Scientist: The target is a YCII-related domain-containing protein from Aspergillaceae: MSSAPAKREFLCILPDKPGAQAKRLEVRPNHLEGVKPLVASGAIVAGGAMLNAHPADGETPSFKGSMMLAVAENEAQVLELLSKDIYTVSGVWDLENAQIIPFKSAVREAL

The starting minibinder is: SGGSESMSEEEAREARRAIKRRLRERIEKGEFTRKSRADLERQMQTLADKVKNNVELMRMYVRFLQRVYDILEEARERGLLPEDEEENQ

Modelled complex:
């Protein structure tokens, strides 16, 4: 009679496909809208863009990919969540080369 | 492991191949509609549900999913998919 499986954190390092910058910029508003319910439900507890460099003021960022901190019972659930993101279905993320790493947060604070 | 009560690697592979074959056939015949797109997404979700508790099969599913959307994007660039509304000139 074990309890239900505990949910765990997974650090997701999600590289963009080569040449994906334009598509990423095109669909980014849809990506952010799609992430909101996941944040509200607690399925995503941190996220952001990985950059090739910090841009100068007014400069469009050059993106390397995304980082997300997902909460799920296992890696397969994380993969399913990521598979539904517009960045996956529109060809921005290279999920074949994603890293999904069991994670244990110690500190998470906004700047 | 392995009972046979969950979807096997061979069964999942066959399902992925069948979905891709049907997709390509409909595109080549000019028969891929908005309903076809919805049906495709439902078939893919059904497959995802059957493999979602097996990380190896789920990784293969994700690779397959990205391949399906690559096929759709290539077809869209070639003008082989239905327009969503007033996309033309």
């Amino acid at each position: 009679m074990s309890s239900a499986p505990a949910k765990r954190e997974f650090l997701c390092i999600l590289p963009d496909k080569p040449g994906a910058q334009a598509k990423r910029l095109e669909v980014r508003p849809n990506h952010l809208e799609g992430v909101k319910p996941l944040v509200a439900s607690g399925a995503i507890v941190a996220g952001g863009a990985m950059l090739n460099a910090h841009p100068a003021d007014g400069e469009t960022p050059s993106f390397k990919g995304s980082m997300m901190l997902a909460v799920a019972e296992n890696e397969a659930q994380v993969l399913e969540l990521l598979s539904k993101d517009i960045y996956t279905v529109s060809g921005v993320w290279d999920l074949e080369n994603a890293q999904i790493i069991p994670f244990k947060s110690a500190v998470r604070e906004a700047l | 492991s392995g009972g046979s009560e969950s979807m096997s690697e061979e069964e999942a592979r066959e399902a992925r191949r069948a979905i891709k074959r049907r997709l390509r056939e409909r595109i080549e015949k000019g028969e891929f509609t908005r309903k076809s797109r919805a049906d495709l997404e439902r078939q893919m979700q059904t497959l995802a549900d059957k493999v979602k508790n097996n990380v190896e099969l789920m990784r293969m599913y994700v690779r397959f999913l990205q391949r399906v959307y690559d096929i759709l994007e290539e077809a869209r660039e070639r003008g082989l998919l239905p327009e969503d509304e007033e996309e033309n000139q």

Colleague: All structures and binding effects here come from computation rather than measurement.

Scientist: The first design mutates the binder with Arg37→Leu and Ala48→Arg, both in helix 2. Arg37 has no lasting target contact, and Ala48 grazes target Glu80. What happens?

Colleague: Predicted affinity is about unchanged, so the starting design remains the current lead. Arg48 forms a salt bridge with target Glu80, but sits near the positive target Lys84, and binder Asp70 loses its bridge to target Lys17. These effects may cancel.

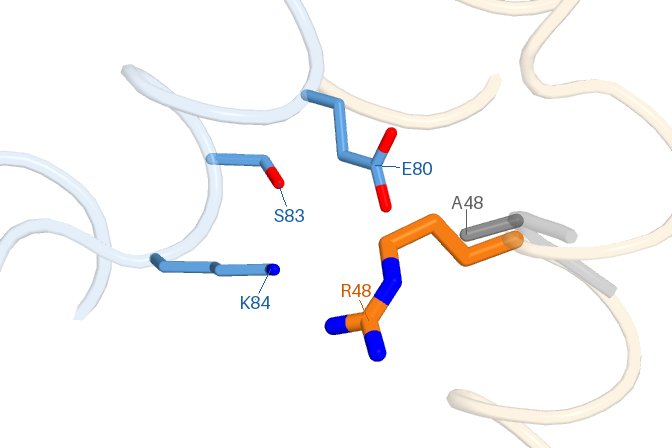
Ala48→Arg, with the old side chain gray, the new one orange, and target Glu80, Ser83 and Lys84 blue. Dashes in these pictures mark polar contacts in a single prediction; the discussion ignores those that don't recur across predictions.

Scientist: What about Tyr61→Phe and Arg63→Glu in helix 3? Tyr61 brushes target Ser83, and Arg63 forms a salt bridge with target Glu96.

Colleague: Predicted affinity falls sharply, and no reliable pose emerges. Replacing an attractive charge pair with two acids is a plausible cause.

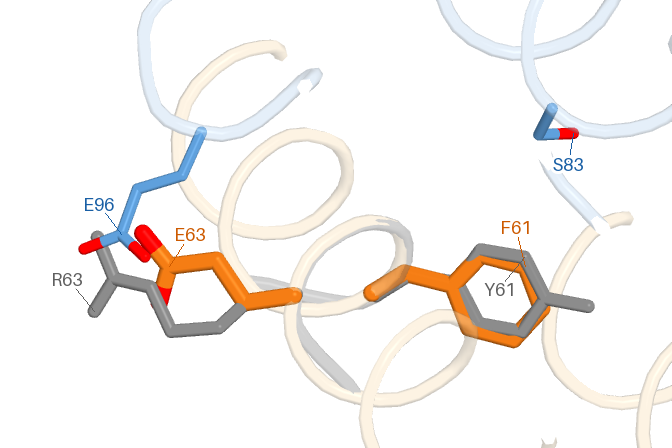
Arg63→Glu and Tyr61→Phe overlaid on the earlier pose, with target Ser83 and Glu96.

Scientist: And Gln45→His, Met58→Leu and Leu65→Ser? Gln45 hydrogen-bonds to target Glu80, Met58 rests against target Ala76, Leu79 and Glu80, and Leu65 skims target Ser83 and Thr88.

Colleague: They are predicted to destabilize the complex greatly, leaving its arrangement uncertain. Branched leucine may fit worse than flexible methionine, though any of the three could be responsible.

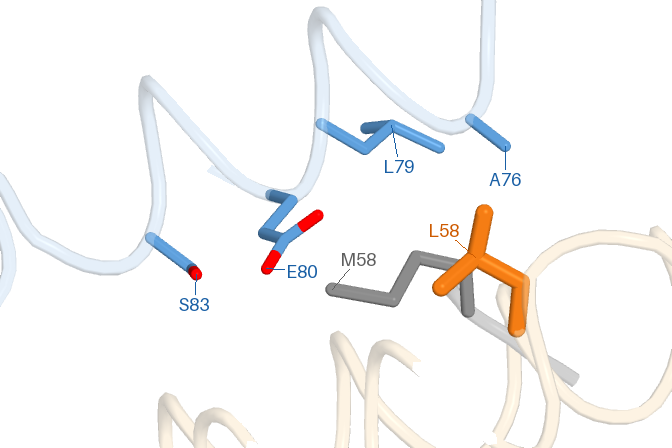
Met58→Leu beside target Ala76, Leu79 and Glu80.

Scientist: Next are Gln66→Ser and Tyr69→Asn. Gln66 hydrogen-bonds to the target backbone at Trp93 and Leu95, while Tyr69 leans on target Val89.

Colleague: Predicted affinity decreases, with no dependable pose. Serine may be too short to reach that target loop.

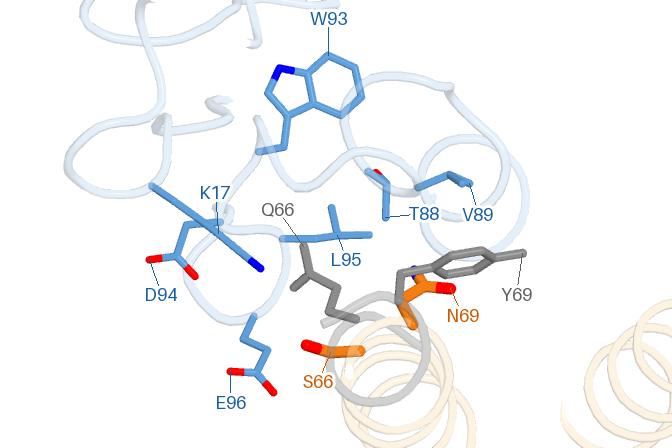
Gln66→Ser and Tyr69→Asn near target Val89, Trp93 and Leu95.

Scientist: How about Asp49→Phe, Lys52→Gln and Val55→Lys? Asp49 lies near target Glu80, Lys52 touches that same residue from a loop, and Val55 meets target Glu75 and Ala76.

Colleague: Predicted affinity falls steeply, and the binder cannot be placed reliably. Position 55 may need nonpolar packing despite the nearby acid.

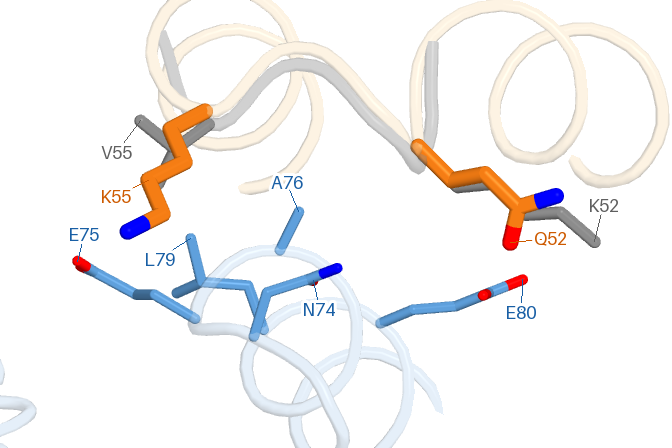
Lys52→Gln and Val55→Lys overlaid on the earlier pose, with target Glu75, Ala76 and Glu80.

Scientist: What of Val55→Ala with Tyr69→Arg? The valine contacts target Glu75 and Ala76, the tyrosine target Val89.

Colleague: The pair is predicted to destabilize the complex severely. No clear pose results, perhaps because packing suffers at two separate points along helix 3.

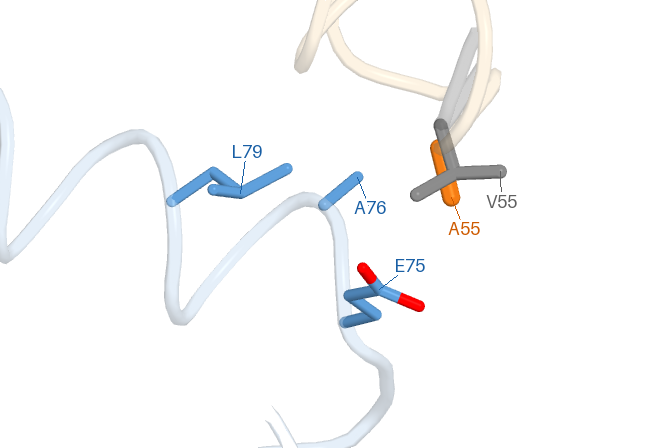
Val55→Ala beside target Glu75, Ala76 and Leu79.

Scientist: Take Lys52→Glu, Tyr61→Phe and Tyr69→Arg. The old residues touch target Glu80, Ser83 (lightly) and Val89, respectively.

Colleague: There is a large decrease in predicted affinity, without a trustworthy pose. Glu52 could repel target Glu80, and arginine may suit the nonpolar target Val89 poorly.

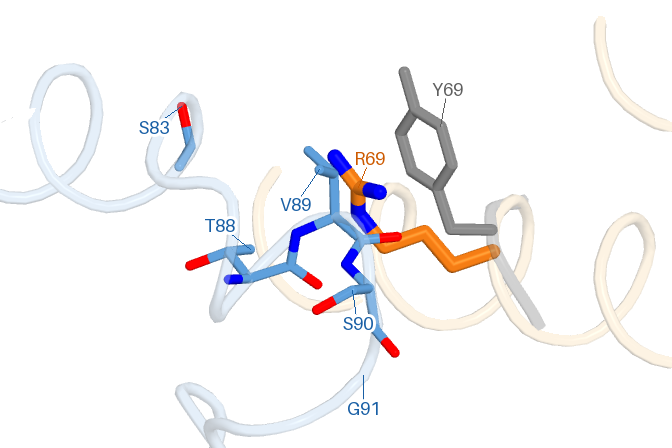
Tyr69→Arg overlaid on the earlier pose, with target Thr88, Val89 and Ser90.

Scientist: Suppose Ala48→Arg comes with Tyr61→Phe. The old side chains only graze target Glu80 and Ser83, respectively.

Colleague: Predicted affinity rises, making this the current lead. Arg48 lies against target Glu80 and Lys84 and hydrogen-bonds to target Ser83, which Phe61 still brushes. Binder Met58 loses its packing against target Ala76. Arginine's reach probably helps, but it brought no gain alongside Leu37, so the combination may matter.

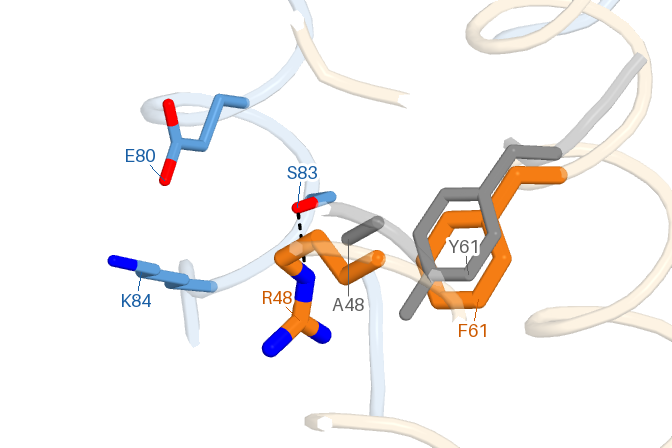
Ala48→Arg and Tyr61→Phe near target Glu80, Ser83 and Lys84.

Scientist: On that lead, what do Val55→Leu and Tyr69→Asn do? Val55 sits against target Glu75 and Ala76, and Tyr69 against target Val89.

Colleague: They are predicted to stabilize the complex, and both carry forward. Leu55 contacts target Glu75, while Asn69 skims target Val89, Ser90 and Gly91. Binder Gln66 now touches target Lys17 and trades its backbone hydrogen bond from target Trp93 to Glu96. Helix 3 may simply sit better.

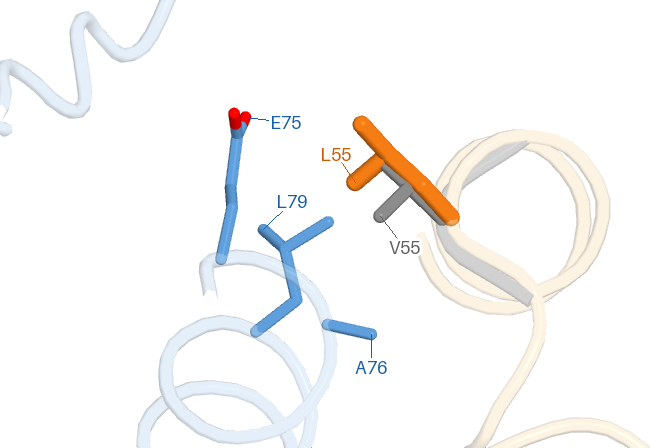
Val55→Leu beside target Glu75, Ala76 and Leu79.

Scientist: Now Gln45→Arg, Arg48→Lys and Gln66→Asp. Gln45 grazes target Lys84, Arg48 engages target Glu80, Ser83 and Lys84, and Gln66 bonds to the target backbone at Leu95 and Glu96.

Colleague: Predicted affinity falls a long way, and the pose is unresolved. Aspartate cannot donate hydrogen bonds as glutamine does, and lysine lacks arginine's broad bonding group, so either could contribute.

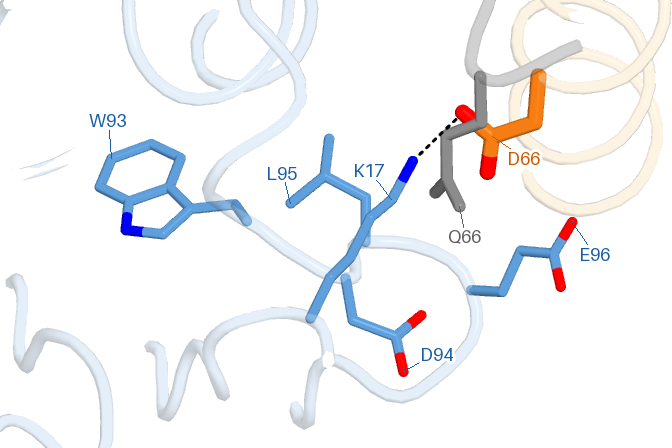
Gln66→Asp near target Lys17, Asp94 and Glu96.

Scientist: What about Gly3→Ser in helix 1 and Met44→Tyr in helix 2? Neither old residue consistently touches the target.

Colleague: Predicted affinity decreases greatly, with no reliable placement. The contacts don't explain why.

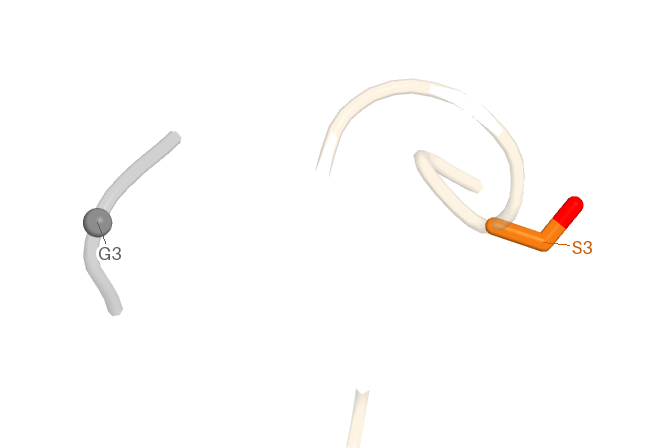
Gly3→Ser overlaid on the earlier pose, with no target residue close enough to draw.

Scientist: And Gln66→Asn, Val68→Ala and Glu87→Ala? Only Gln66 has steady contacts, with target Lys17, Leu95 and Glu96.

Colleague: This set is predicted to destabilize the complex heavily, and no convincing pose appears. The shorter amide or lost packing within the binder could matter, but their effects can't be separated.

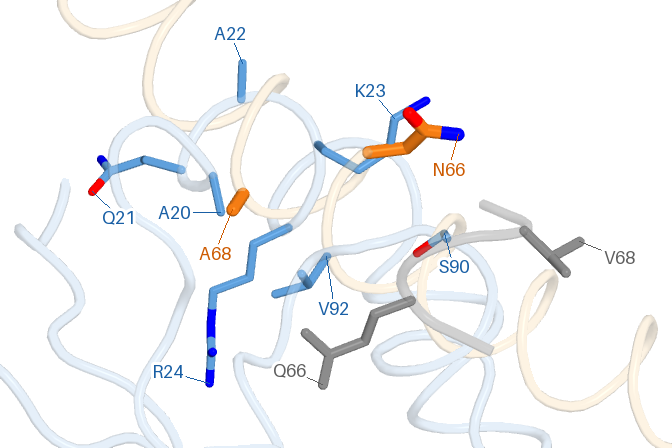
Gln66→Asn and Val68→Ala overlaid on the earlier pose, with target Lys23, Ser90 and Val92.

Scientist: What if Gln66→Asn accompanies Val62→Ile? Gln66 has those same contacts, and Val62 rests on target Leu95.

Colleague: Predicted affinity holds roughly steady, so the current lead stays. Ile62 reaches target Ser83, Leu95 and Glu96, and Asn66 hydrogen-bonds to target Lys17 and Glu96. Losing the salt bridge from binder Asp70 to target Lys17 may offset those contacts.

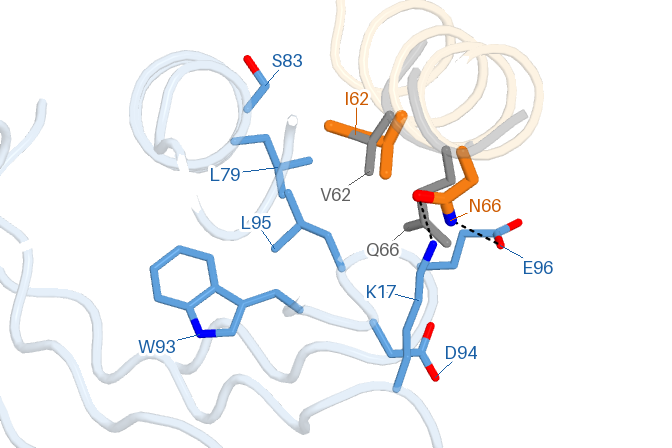
Gln66→Asn and Val62→Ile near target Lys17, Ser83, Leu95 and Glu96.

Scientist: Consider Arg48→Gln, Phe61→Val and Arg67→Ile. Arg48 meets target Glu80, Ser83 and Lys84, Phe61 brushes target Ser83, and Arg67 grazes target Glu96.

Colleague: A steep fall in predicted affinity follows, leaving the pose uncertain. Lost reach, aromatic bulk or positive charge near the target's acids could each contribute.

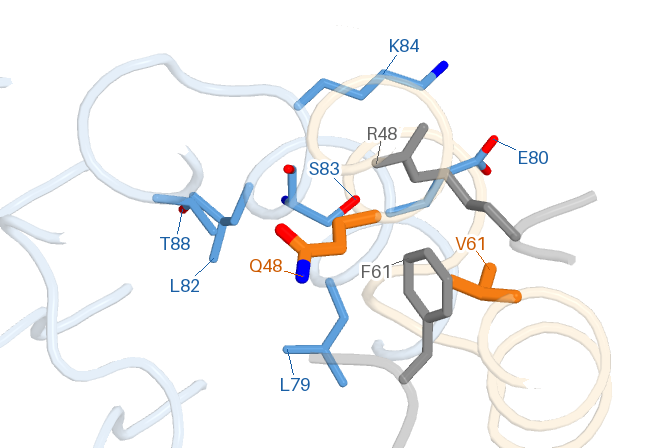
Arg48→Gln and Phe61→Val overlaid on the earlier pose, with target Glu80, Ser83 and Lys84.

Scientist: How do Gln66→Glu and Asn69→Glu fare? Gln66 contacts target Lys17, Leu95 and Glu96, while Asn69 skims target Val89 through Gly91.

Colleague: They are predicted to destabilize the complex strongly, with no credible pose. The added acids may be repelled by target Asp94 and Glu96.

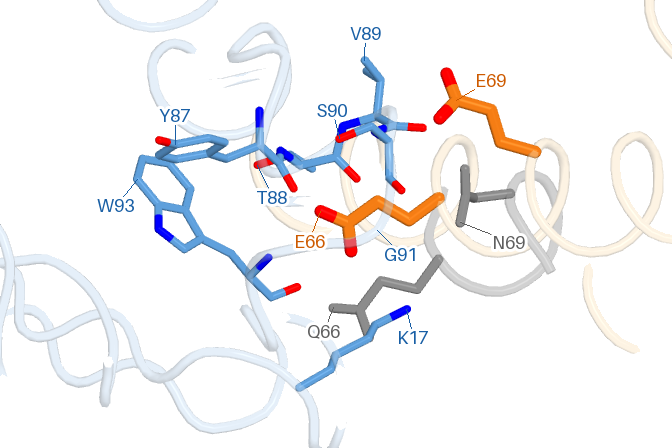
Gln66→Glu and Asn69→Glu overlaid on the earlier pose, with target Lys17, Val89 and Trp93.

Scientist: And Leu55→Ala with Gln66→Arg? Leu55 touches target Glu75, and Gln66 bonds to the target backbone at Leu95 and Glu96.

Colleague: Predicted affinity falls. Ala55 contacts target Ala76 instead. Arg66 forms salt bridges with target Asp94 and Glu96 but approaches the positive target Lys17, which loses its bridge to binder Asp70. The new charge pairs may not repay the lost bonds and packing.

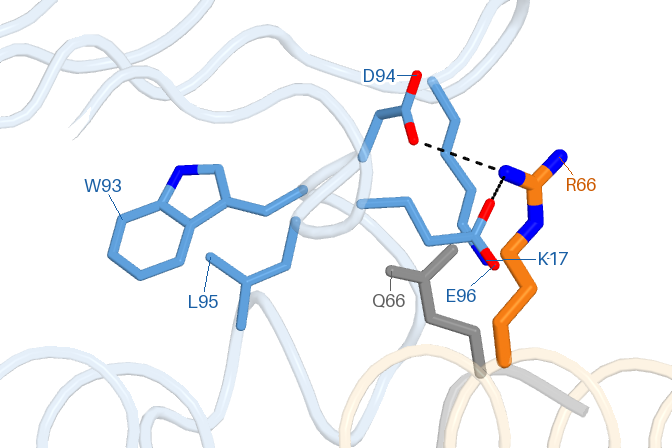
Gln66→Arg near target Lys17, Asp94 and Glu96.

Scientist: What about Glu41→Leu, Met44→Tyr and Gln66→Asn? The first two lack steady target contacts, while Gln66 meets target Lys17, Leu95 and Glu96.

Colleague: Predicted affinity increases, and this becomes the current lead. Tyr44 presses against target Val89, which Leu41 brushes, and Asn66 hydrogen-bonds to target Asp94 and Glu96. Binder Asn69 gains packing with target Gly91, while binder Leu65 loses it with target Ser83. Covering the nonpolar valine plausibly helps, though Tyr44 and Asn66 each also appear in losing designs.

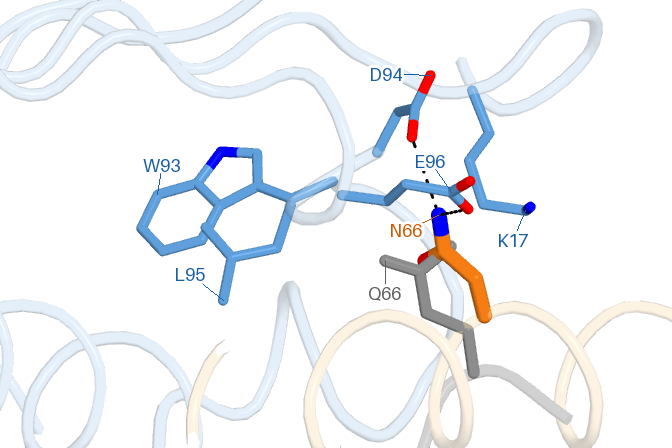
Gln66→Asn near target Lys17, Asp94 and Glu96.

Scientist: Then Gly2→Ser, Thr33→Ser and Arg76→Glu, in helix 1, a loop and helix 3? None of the old residues has a lasting target contact.

Colleague: Predicted affinity decreases sharply, without a dependable pose. The contacts offer no explanation.

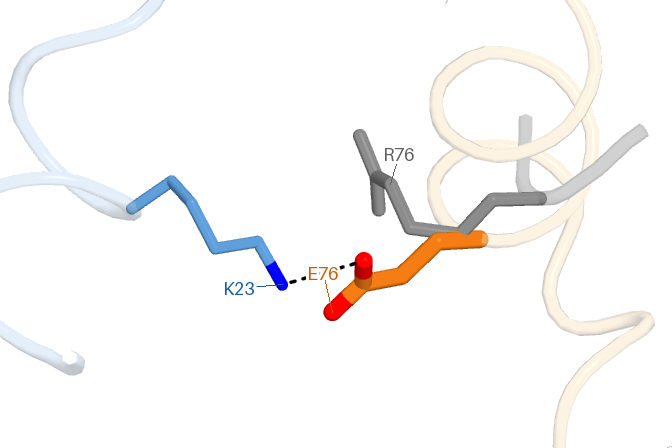
Arg76→Glu beside target Lys23.

Scientist: And Lys20→Leu, Glu56→His and Arg76→Glu, in helices 1 and 3? These positions also lack steady target contacts.

Colleague: They are predicted to destabilize the complex greatly. Leu20 and His56 gain no steady contact, Glu76 forms a salt bridge with target Lys23, and binder Arg48 loses its hydrogen bond to the backbone of target Ser83. Both designs with Glu76 fare poorly, which casts suspicion on it without isolating it.

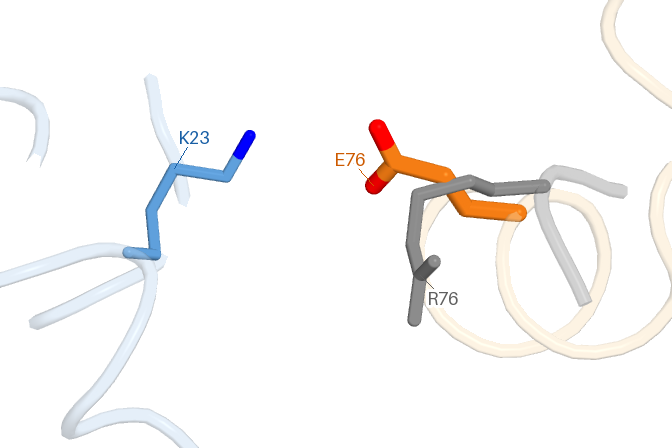
Arg76→Glu near target Lys23.

Scientist: Which design is best overall?

Colleague: The current lead, whose predicted affinity is far above the start's and whose interface is confidently modelled. It carries Glu41→Leu, Met44→Tyr, Ala48→Arg, Val55→Leu, Tyr61→Phe, Gln66→Asn and Tyr69→Asn: SGGSESMSEEEAREARRAIKRRLRERIEKGEFTRKSRADLLRQYQTLRDKVKNNLELMRMFVRFLNRVNDILEEARERGLLPEDEEENQ

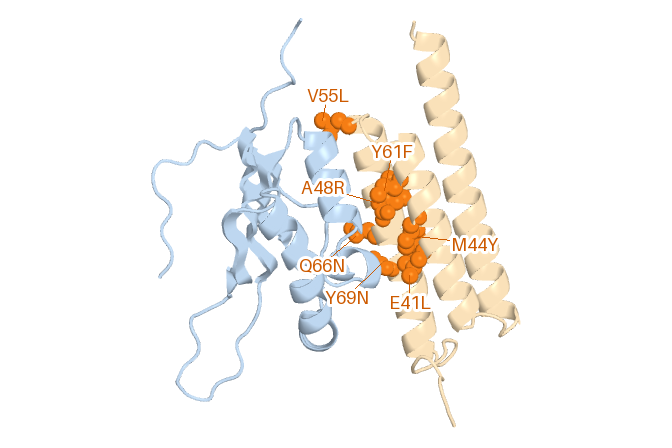
The whole final complex, with the target pale blue, the binder pale orange and mutated side chains as orange spheres.

Scientist: So what does this target want from a binder?

Colleague: The predictions favor nonpolar packing bordered by positive charges. Binder Leu55 and Met58 cover the target helix at Glu75, Ala76, Leu79 and Glu80, binder Val62 meets target Leu95, and binder Tyr44 covers target Val89. Around them, the binder's Arg59 pairs with target Glu75, its Arg63 and Arg67 with target Glu96, and its Arg48 and Lys52 lie against target Glu80, with Arg48 also bonding to target Ser83. Binder Asp70 supplies an acid for target Lys17.

Facing the target's loop, they favor neutral hydrogen-bonding side chains: asparagine or glutamine at binder position 66, and asparagine at 69. Since mutations always come in groups, the cautions are tentative. The predictions argue against charges at binder positions 66 and 69, acids at 52, 63 and 76, and alanine or lysine at 55.